# Fitting an antibody to an acidic helical surface

How does an antibody grip a surface where oily side chains sit among carboxylates? The oily patches gain from being covered, but the acids give up water reluctantly and need polar partners in return. That was the problem posed by this largely helical site on a DUF3791 domain-containing protein from Muribaculum.

Target sequence: MNTKLKKIGELLNICRKNRGLTQEEVGSMIGVQKAMVSKVENGLCVNFDTISRIAAALEVEPMVELKPVKKADKNIIDYVMTAIIEFAKRHRLTIKEASNYLNRFKGIDFLMEFYDVEHTLSFNDCVDDLTVVCQNNGGEIR

Starting antibody Fv, heavy and light variable domains: VH: EVQLVESGGGLVQPGGSLRLSCAASEFDIDNDLMSWVRQAPGKGLEWVSVIMGSDIIVYADSVKGRFTISRDNSKNTLYLQMNSLRAEDTGVYYCARSNRWTFYYWGQGTLVTVSS VL: DIQMTQSPSSLSASVGDRVTITCQASQDISKRLNWYQQKPGKAPKLLIFDVSNLYTGVPSRFSASGSGTDFTFTISSLQPEDIATYYCHQSHLLKTTFGQGTRLEIK

The predicted pose of the binder on its target:
Amino acid sequence: MNTKLKKIGELLNICRKNRGLTQEEVGSMIGVQKAMVSKVENGLCVNFDTISRIAAALEVEPMVELKPVKKADKNIIDYVMTAIIEFAKRHRLTIKEASNYLNRFKGIDFLMEFYDVEHTLSFNDCVDDLTVVCQNNGGEIR
Amino acid sequence: EVQLVESGGGLVQPGGSLRLSCAASEFDIDNDLMSWVRQAPGKGLEWVSVIMGSDIIVYADSVKGRFTISRDNSKNTLYLQMNSLRAEDTGVYYCARSNRWTFYYWGQGTLVTVSS
Amino acid sequence: DIQMTQSPSSLSASVGDRVTITCQASQDISKRLNWYQQKPGKAPKLLIFDVSNLYTGVPSRFSASGSGTDFTFTISSLQPEDIATYYCHQSHLLKTTFGQGTRLEIK
């Protein structure tokens, strides 16, 4: 689930309640059922048009900011693949086992988020960080 | 002006629990790395835990399994649930805002005393 | 874990003196070293990050240098308000660690 959609939904819920409106009333203002307003407020709707229409009915405007995401370019992909190989070597896993483990326990997410720092470390140090991240996020490999 | 205000400290017996709060203002806590750092009386600084933007969480070995870091973005508040407290957990607990472990802003701290 | 060792543990100096504190890492931490000032009864404050970059509002009498395992922090002309404990801090690994601190007093 996208945490940004959940935050937008929570803010819209607050705006609606501050105006003393029900979900049914907001839905009627934009031609949707109460259930759709509920989905948006719970972060379960990815339709930006629907989000914008609810916001407009509540006299607010959603601010859209495009932040650079770390796209999986060739350098990042190569780094992540090498990190998986080194993690597998350290912990005596197959590459498939290491990949599944790192993906499951937020290791890949960590590498993608902190690539600009982690790729400057030795792979021994990077694997130290990955081991710690995974252990703290449900993994059992020390 | 950025402000971090810790609360919830106090006196507790070994084995007890406390919940620390850190209310943030002038920035959204989900945009930064938020950490707890502690300092035993007369001693140096010890990092305790961090929560990252993707809800990746890391604990120091000394507290892992006993402490839980969390945040409530709607209240712009960071929490530290401390269970199974020990005497060595005694100290001032600082909430700190960071960019990859460089702690740019610190609250004034809240005192936790674990005493039998 | 990376251990950070500061020298000296304490020192006394006069106003106007040049003060130098060293910090040694147990392994190469490249340039991922920071310096904090903690005045008595107060929270720490960031002074210098990534070896030599002064944080916003930090007086120019503070400086630092180093790389790898050996790092140096300098106050060029000590002022009375510089009474504090100073900490080095490695941000190289996720398990970040601090030096034991150097207490600085005015004679």
């Amino acid at each position: 689930m996208n945490t940004k959609l959940k935050k937008i939904g929570e803010l819209l819920n607050i705006c609606r309640k501050n105006r003393g409106l029900t979900q049914e009333e907001v839905g009627s203002m934009i031609g949707v059922q109460k259930a759709m307003v509920s989905k948006v407020e719970n972060g379960l709707c990815v339709n930006f048009d629907t989000i914008s229409r609810i916001a407009a009915a509540l006299e607010v405007e959603p601010m859209v900011e495009l932040k650079p995401v770390k796209k999986a370019d060739k350098n990042i992909i190569d780094y992540v693949m090498t990190a998986i190989i080194e993690f597998a070597k350290r912990h005596r896993l197959t590459i498939k086992e290491a990949s599944n483990y790192l993906n499951r326990f937020k290791g890949i997410d960590f590498l993608m988020e902190f690539y600009d720092v982690e790729h400057t470390l030795s792979f021994n140090d990077c694997v130290d960080d990955l081991t710690v991240v995974c252990q703290n996020n449900g993994g059992e490999i020390r | 002006e950025v402000q971090l205000v810790e609360s919830g400290g106090g006196l507790v017996q070994p084995g007890g629990s406390l919940r620390l709060s850190c209310a943030a203002s002038e920035f959204d806590i989900d945009n930064d790395l938020m950490s707890w750092v502690r300092q035993a009386p007369g001693k140096g600084l010890e990092w305790v835990s961090v929560i990252m933007g993707s809800d990746i969480i890391v604990y120091a070995d000394s507290v892992k399994g006993r402490f839980t870091i969390s945040r409530d973005n709607s209240k712009n508040t960071l929490y530290l649930q401390m269970n199974s407290l020990r005497a060595e957990d005694t100290g001032v607990y600082y909430c700190a805002r960071s960019n990859r472990w460089t702690f740019y802003y610190w609250g004034q701290g809240t005192l936790v005393t674990v005493s039998s | 874990d990376i251990q950070m060792t500061q020298s000296p543990s304490s020192l006394s100096a006069s106003v106007g003196d040049r003060v130098t504190i060293t910090c040694q890492a147990s392994q190469d931490i490249s340039k991922r070293l920071n310096w904090y000032q903690q005045k008595p009864g107060k929270a720490p404050k960031l002074l210098i990050f990534d070896v030599s970059n002064l944080y916003t509002g930090v007086p120019s009498r503070f400086s630092a240098s180093g790389s790898g395992t050996d790092f140096t922090f300098t106050i060029s002309s000590l002022q009375p308000e510089d009474i504090a404990t100073y900490y080095c801090h490695q941000s190289h690994l996720l398990k970040t660690t601090f030096g034991q601190g150097t207490r600085l007093e005015i004679k």

Every structure and binding outcome here was computed, and none was measured. A script chose the swaps, and each candidate was built on the current lead and compared with it. Numbering runs sequentially along each chain, without an antibody numbering scheme. Binder positions are marked heavy or light, and all other residues belong to the target.

Candidate 1. Three heavy swaps, I to L at position 57, V to D at 58 and Y to N at 59, came with light R to Q at 32. The heavy CDR-H2 stretch had met N136 and N137, largely through backbone hydrogen bonds, and light R32 had rested on V117. With these swaps, predicted binding fell steeply. No reliable pose emerged, so the cause could not be traced.

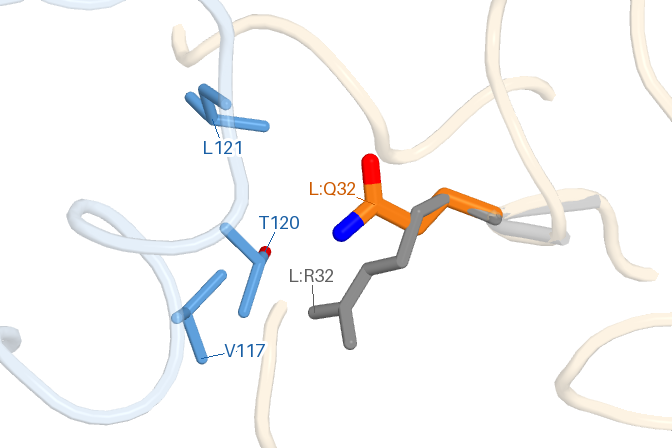
Light R to Q at 32 near V117, T120 and L121, overlaid on the earlier pose, with the old side chain gray, the new one orange and target residues blue. Each close-up shows one of several predicted models, with close polar atoms joined by dashes; the text goes by what most predictions agree on, which may be fewer bonds.

Candidate 2. The swaps were heavy S to Q at position 54, I to H at 57 and Y to Q at 59, plus light L to H at 93. The heavy residues had made backbone hydrogen bonds with K106, N137 and N136, while light L93 lay against D125. Against the current lead, this was predicted to be a poorer binder. Heavy H57 added hydrogen bonds, but the pose moved, light H93 only grazed the aspartates, and light Q27 lost its bond to D125. Those losses may have outweighed the gains.

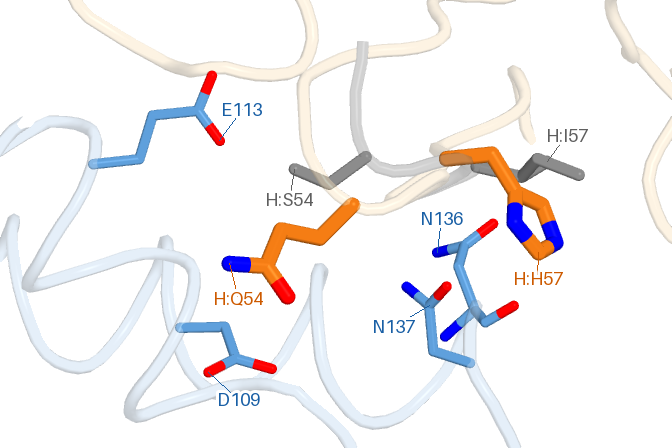
Heavy S to Q at 54 and I to H at 57, with D109, E113, N136 and N137.

Candidate 3. The heavy chain took N to K at position 31, M to Y at 52 and R to Y at 100. The old residues had, respectively, brushed K67, covered F110 and F114, and leaned on F114 and V117. In our computational screen, the trio was predicted to weaken binding. Both tyrosines kept those contacts and heavy Y100 bonded to D116, while heavy K31 found no steady partner. The pose shifted, perhaps to accommodate the rings, but the contacts did not explain the decline.

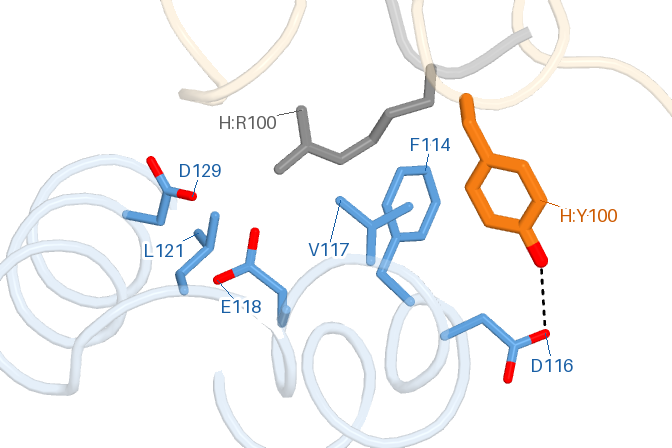
Heavy R to Y at 100, with F114, D116, V117 and neighbors.

Candidate 4. Heavy G to N at position 53 joined light L to N at 94 and K to R at 95. The glycine had skimmed E113, light L94 had touched F110 and D129, and light K95 had touched V132. Here is what the swaps did to predicted affinity: they lowered it sharply. The complex had no dependable pose. A polar amide may have been a poor neighbor for F110, though no swap was isolated.

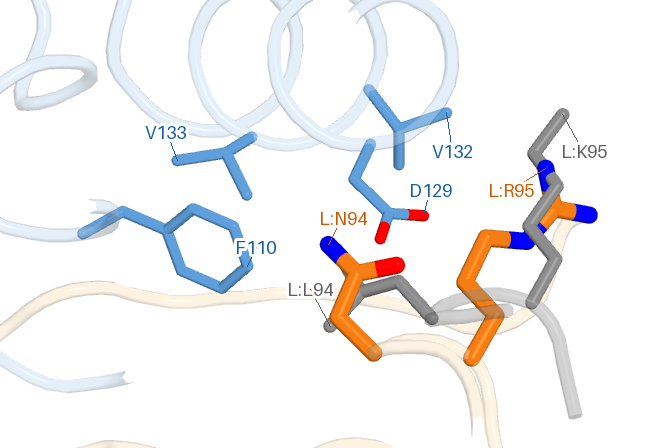
Light L to N at 94 and K to R at 95, with F110, D129, V132 and V133.

Candidate 5. Light R to Y at position 32 replaced the CDR-L1 residue resting on V117. Under this swap, the modelled interface became neither stronger nor weaker. In a shifted pose, the tyrosine covered V117 and L121 and hydrogen-bonded to T120. Its new contacts may only have compensated for removing a positive charge near an acidic surface.

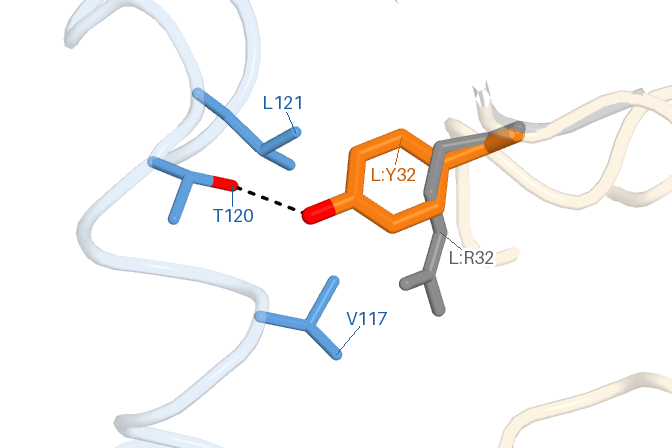
Light R to Y at 32, with V117, T120 and L121 and the old binder overlaid on the new pose.

Candidate 6. Heavy S to R at position 54 changed a residue with a backbone hydrogen bond to K106. Our model estimated that binding barely changed. The pose moved, and the arginine kept that bond and added a salt bridge to D109. Such pairs often gain little, since both charges must shed water.

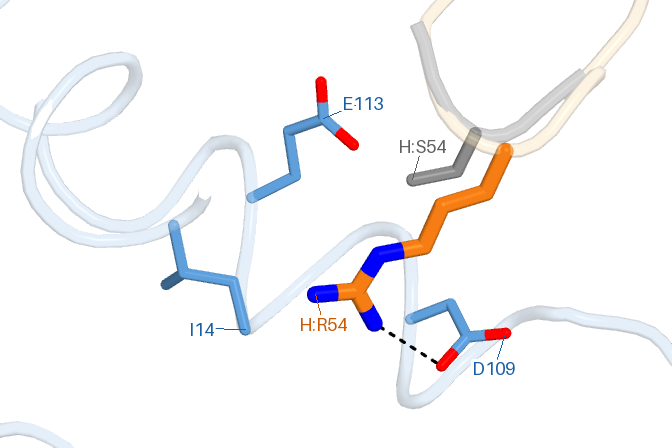
Heavy S to R at 54, with I14, D109 and E113 and the old binder overlaid on the new pose.

Candidate 7. Heavy I to Q at position 57, V to D at 58 and Y to H at 59 came with light L to V at 94. The originals had met N136 and N137 on the heavy side, and F110 and D129 on the light. With these swaps, expected binding dropped a long way, and no pose could be trusted. Heavy D58, shared with candidate 1, was a suspect because it brought another acid toward an acidic site.

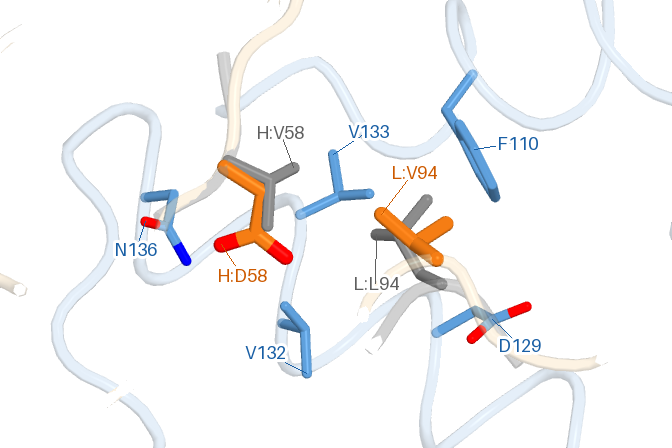
Light L to V at 94 and heavy V to D at 58, overlaid on the earlier pose, with F110, D129, V132, V133 and N136.

Candidate 8. Heavy G to K at position 53 and I to M at 57 accompanied light Q to N at 27 and H to D at 92. The heavy pair had skimmed E113 and bonded to N137. Both light residues had hydrogen-bonded to D125, with light H92 also touching L121. Against the current lead, this was predicted to be a much poorer binder. Its placement was uncertain, but light D92 could plausibly have repelled D125.

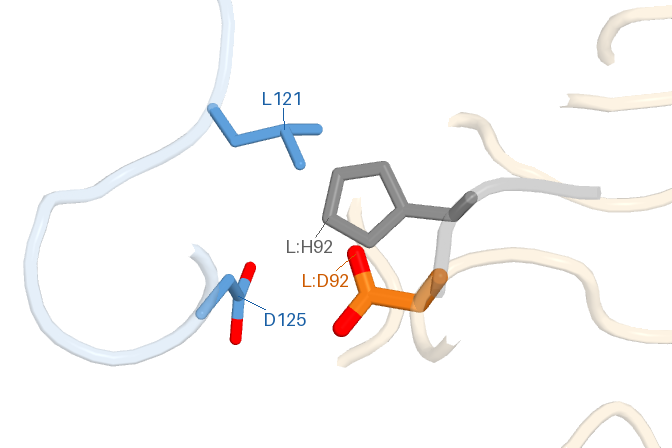
Light H to D at 92, with L121 and D125.

Candidate 9. Heavy D to E at position 30 lengthened a CDR-H1 residue that formed a salt bridge with K4. In the screen, this was predicted to leave binding about the same. The pose shifted and the glutamate held no lasting contact, suggesting that the bridge had contributed little.

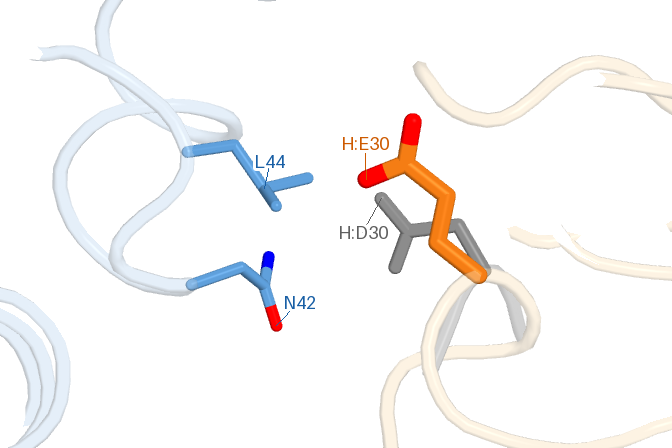
Heavy D to E at 30, with N42 and L44 and the old binder overlaid on the new pose.

Candidate 10. The swaps were heavy D to P at position 30, L to Y at 33 and S to G at 54, plus light R to H at 32. The old residues had contacted K4, F114, K106 and V117, respectively. The effect on computed affinity was a decrease. Heavy Y33 still met F114, but the other three made faint contact at most. As the pose moved, heavy V58 reached V132, while heavy M52 left F110 and heavy I56 left K106 and D109. That loosening of CDR-H2 probably mattered.

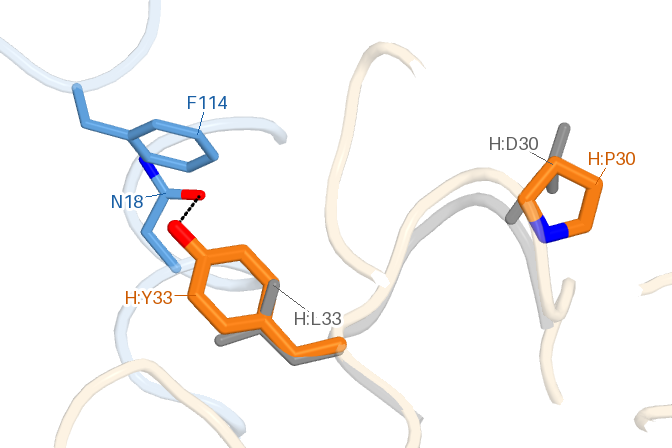
Heavy L to Y at 33 and D to P at 30, with N18 and F114 and the old binder overlaid on the new pose.

Candidate 11. Light L to V at position 94 shortened the CDR-L3 residue that touched F110 and bonded through backbone to D129. Under this swap, the predicted interface became stronger, and the candidate became the current lead. Valine kept the same contacts, so they offered no explanation, though a smaller nonpolar group may have seated better in the shifted pose. This swap alone was therefore unlikely to have caused candidate 7's drop.

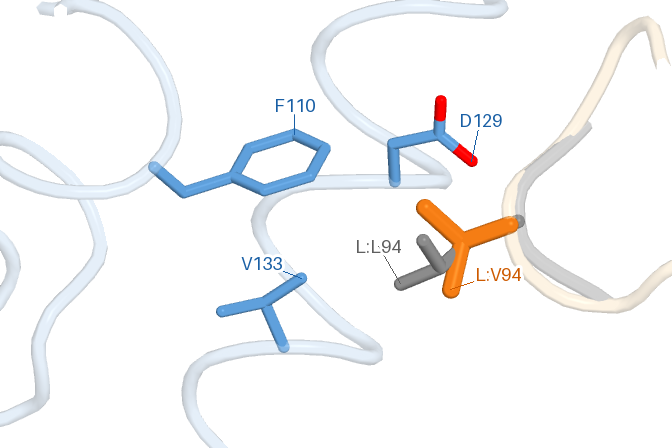
Light L to V at 94, with F110, D129 and V133 and the old binder overlaid on the new pose.

Candidate 12. Light R to H at position 32 replaced an arginine that now both touched V117 and hydrogen-bonded to T120. Our model estimated essentially no change in binding. The pose moved, and histidine only brushed V117, T120 and L121. As with tyrosine, the position seemed tolerant.

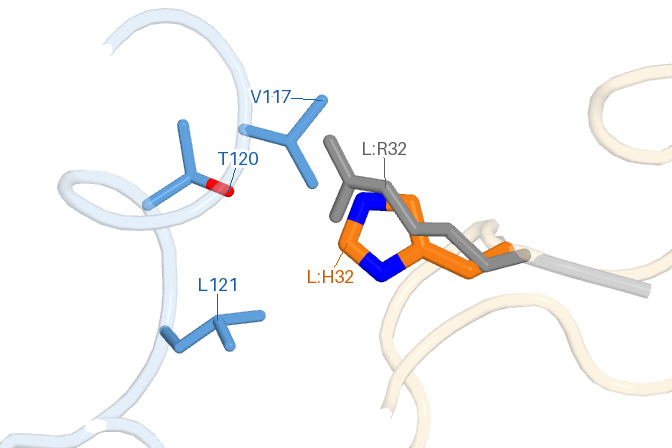
Light R to H at 32, with V117, T120 and L121.

Candidate 13. The heavy chain took M to A at position 52, G to K at 53 and W to Y at 101. The methionine had covered F110 and F114, the glycine now had a backbone bond to E113, and the tryptophan had no steady partner. With these swaps, predicted binding went up, and all three entered the current lead. Heavy A52 kept only F114, heavy K53 lay along E113, and heavy Y101 stayed clear. In the new pose, heavy S54 bonded to E113 and light V94 reached V133, although heavy D55 lost its bond to K106. Alanine may have let the loop settle around E113, but the credit could not be divided.

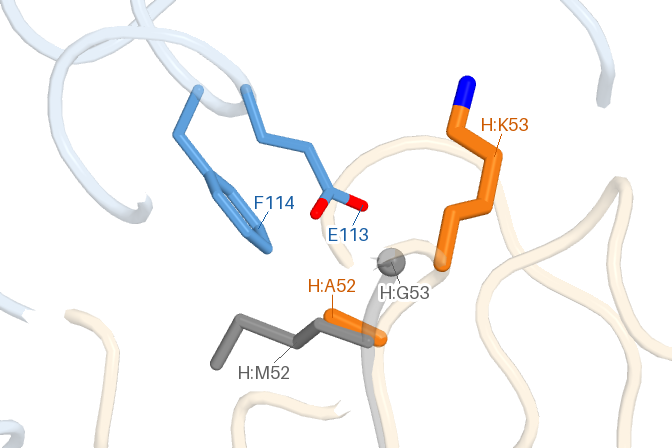
Heavy M to A at 52 and G to K at 53, with E113 and F114 and the old binder overlaid on the new pose.

Candidate 14. Light L to R at position 93 replaced a leucine lying against D125 and D129. Against the current lead, it was predicted to be an equivalent binder. Arginine formed salt bridges with both acids, but light Q27 and H92 lost their bonds to D125, and heavy R100 left V117. The gains and losses apparently cancelled.

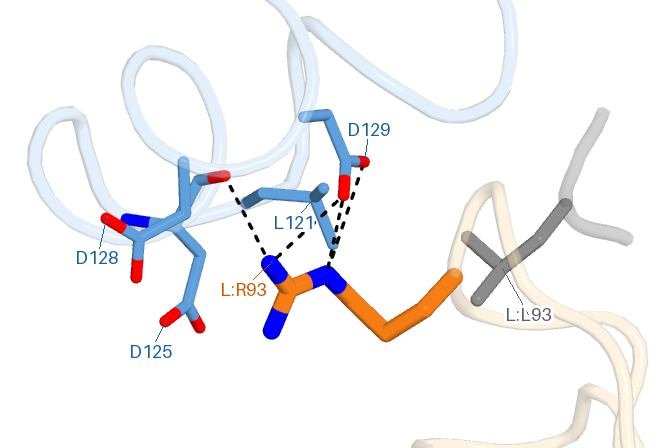
Light L to R at 93, with L121, D125, D128 and D129.

Candidate 15. The heavy swaps were F to W at position 27, A to Q at 52 and D to N at 55. The phenylalanine had no regular partner, the alanine touched F114, and the aspartate grazed K106 and N137. In the screen, they were predicted to weaken binding greatly. Heavy W27 stayed clear, heavy Q52 still met F114 and heavy N55 gained a backbone bond to K106, but heavy K53 no longer lay along E113. Glutamine may have crowded the loop, though the contact changes were modest for so large a fall.

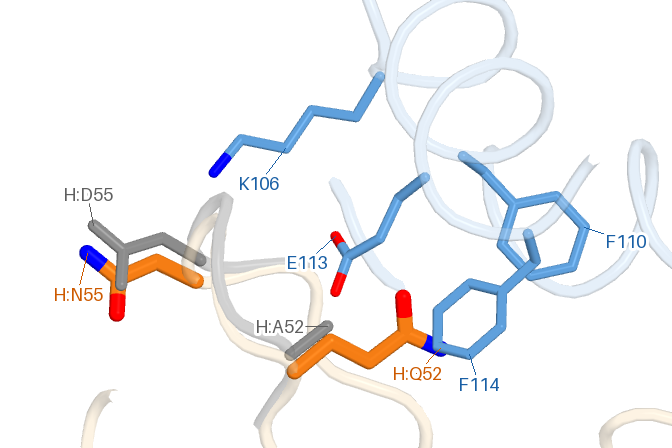
Heavy A to Q at 52 and D to N at 55, with K106, F110, E113 and F114.

Candidate 16. Heavy S to T at position 54 joined light R to Y at 32, L to R at 93 and K to L at 95. The old residues had contacted E113, V117, the D125 and D129 pair, and V132, respectively. Together the swaps raised predicted affinity, and all were kept. Heavy T54 bonded to both E113 and K106, light Y32 covered V117 and T120, light R93 bridged both aspartates, and light L95 met V132. Light H92 traded its bond to D125 for one to T120. Light Y32 and R93 had each been neutral alone, so the gain may have come from the other two swaps or from the combination.

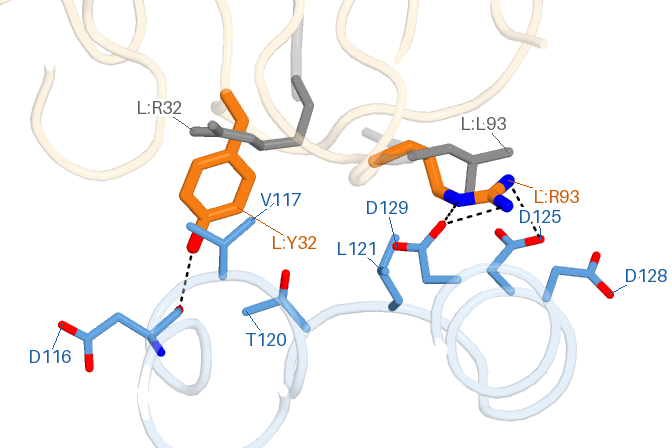
Light L to R at 93 and R to Y at 32, with V117, T120, D125, D129 and neighbors.

Candidate 16 was the best overall, carrying the swaps from candidates 11 and 13 as well as its own. Its interface was modelled with confidence, and it was predicted to bind far better than the start.

Final sequences: VH: EVQLVESGGGLVQPGGSLRLSCAASEFDIDNDLMSWVRQAPGKGLEWVSVIAKTDIIVYADSVKGRFTISRDNSKNTLYLQMNSLRAEDTGVYYCARSNRYTFYYWGQGTLVTVSS VL: DIQMTQSPSSLSASVGDRVTITCQASQDISKYLNWYQQKPGKAPKLLIFDVSNLYTGVPSRFSASGSGTDFTFTISSLQPEDIATYYCHQSHRVLTTFGQGTRLEIK

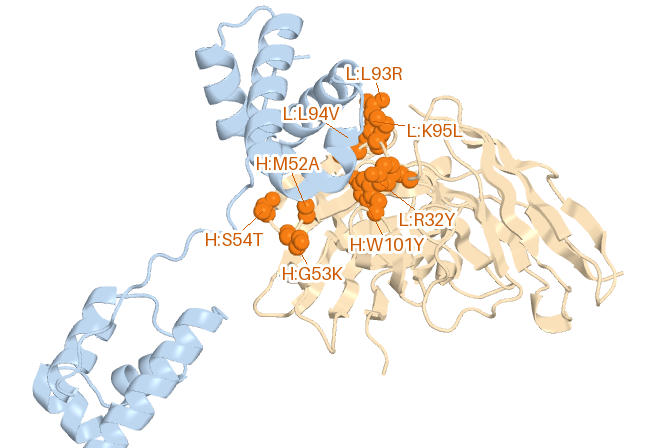
The final complex, with the target pale blue, the binder pale orange and side chains that differ from the start as orange spheres.

So what does this target want? The predictions favor compact nonpolar side chains at its oily patches: light V94 against F110, V132 and V133, heavy A52 and L33 against F114, and heavy I56 against F110, with light L95 covering V132. Only the valine was shown to help on its own. They also favor positive or hydrogen-bonding partners for the acids, with heavy K53 and T54 at E113, light R93 at D125 and D129, and light Q27 at D125. Heavy 30 and light 32 appeared more forgiving.

The predictions argue against disturbing heavy 57 to 59 beside N136 and N137, adding acids at heavy 58 or light 92, placing a large side chain at heavy 52, or making light 94 polar, though each warning rests on grouped swaps. They favor charge pairing as part of a good overall fit, since neither lone swap that added salt bridges improved predicted binding.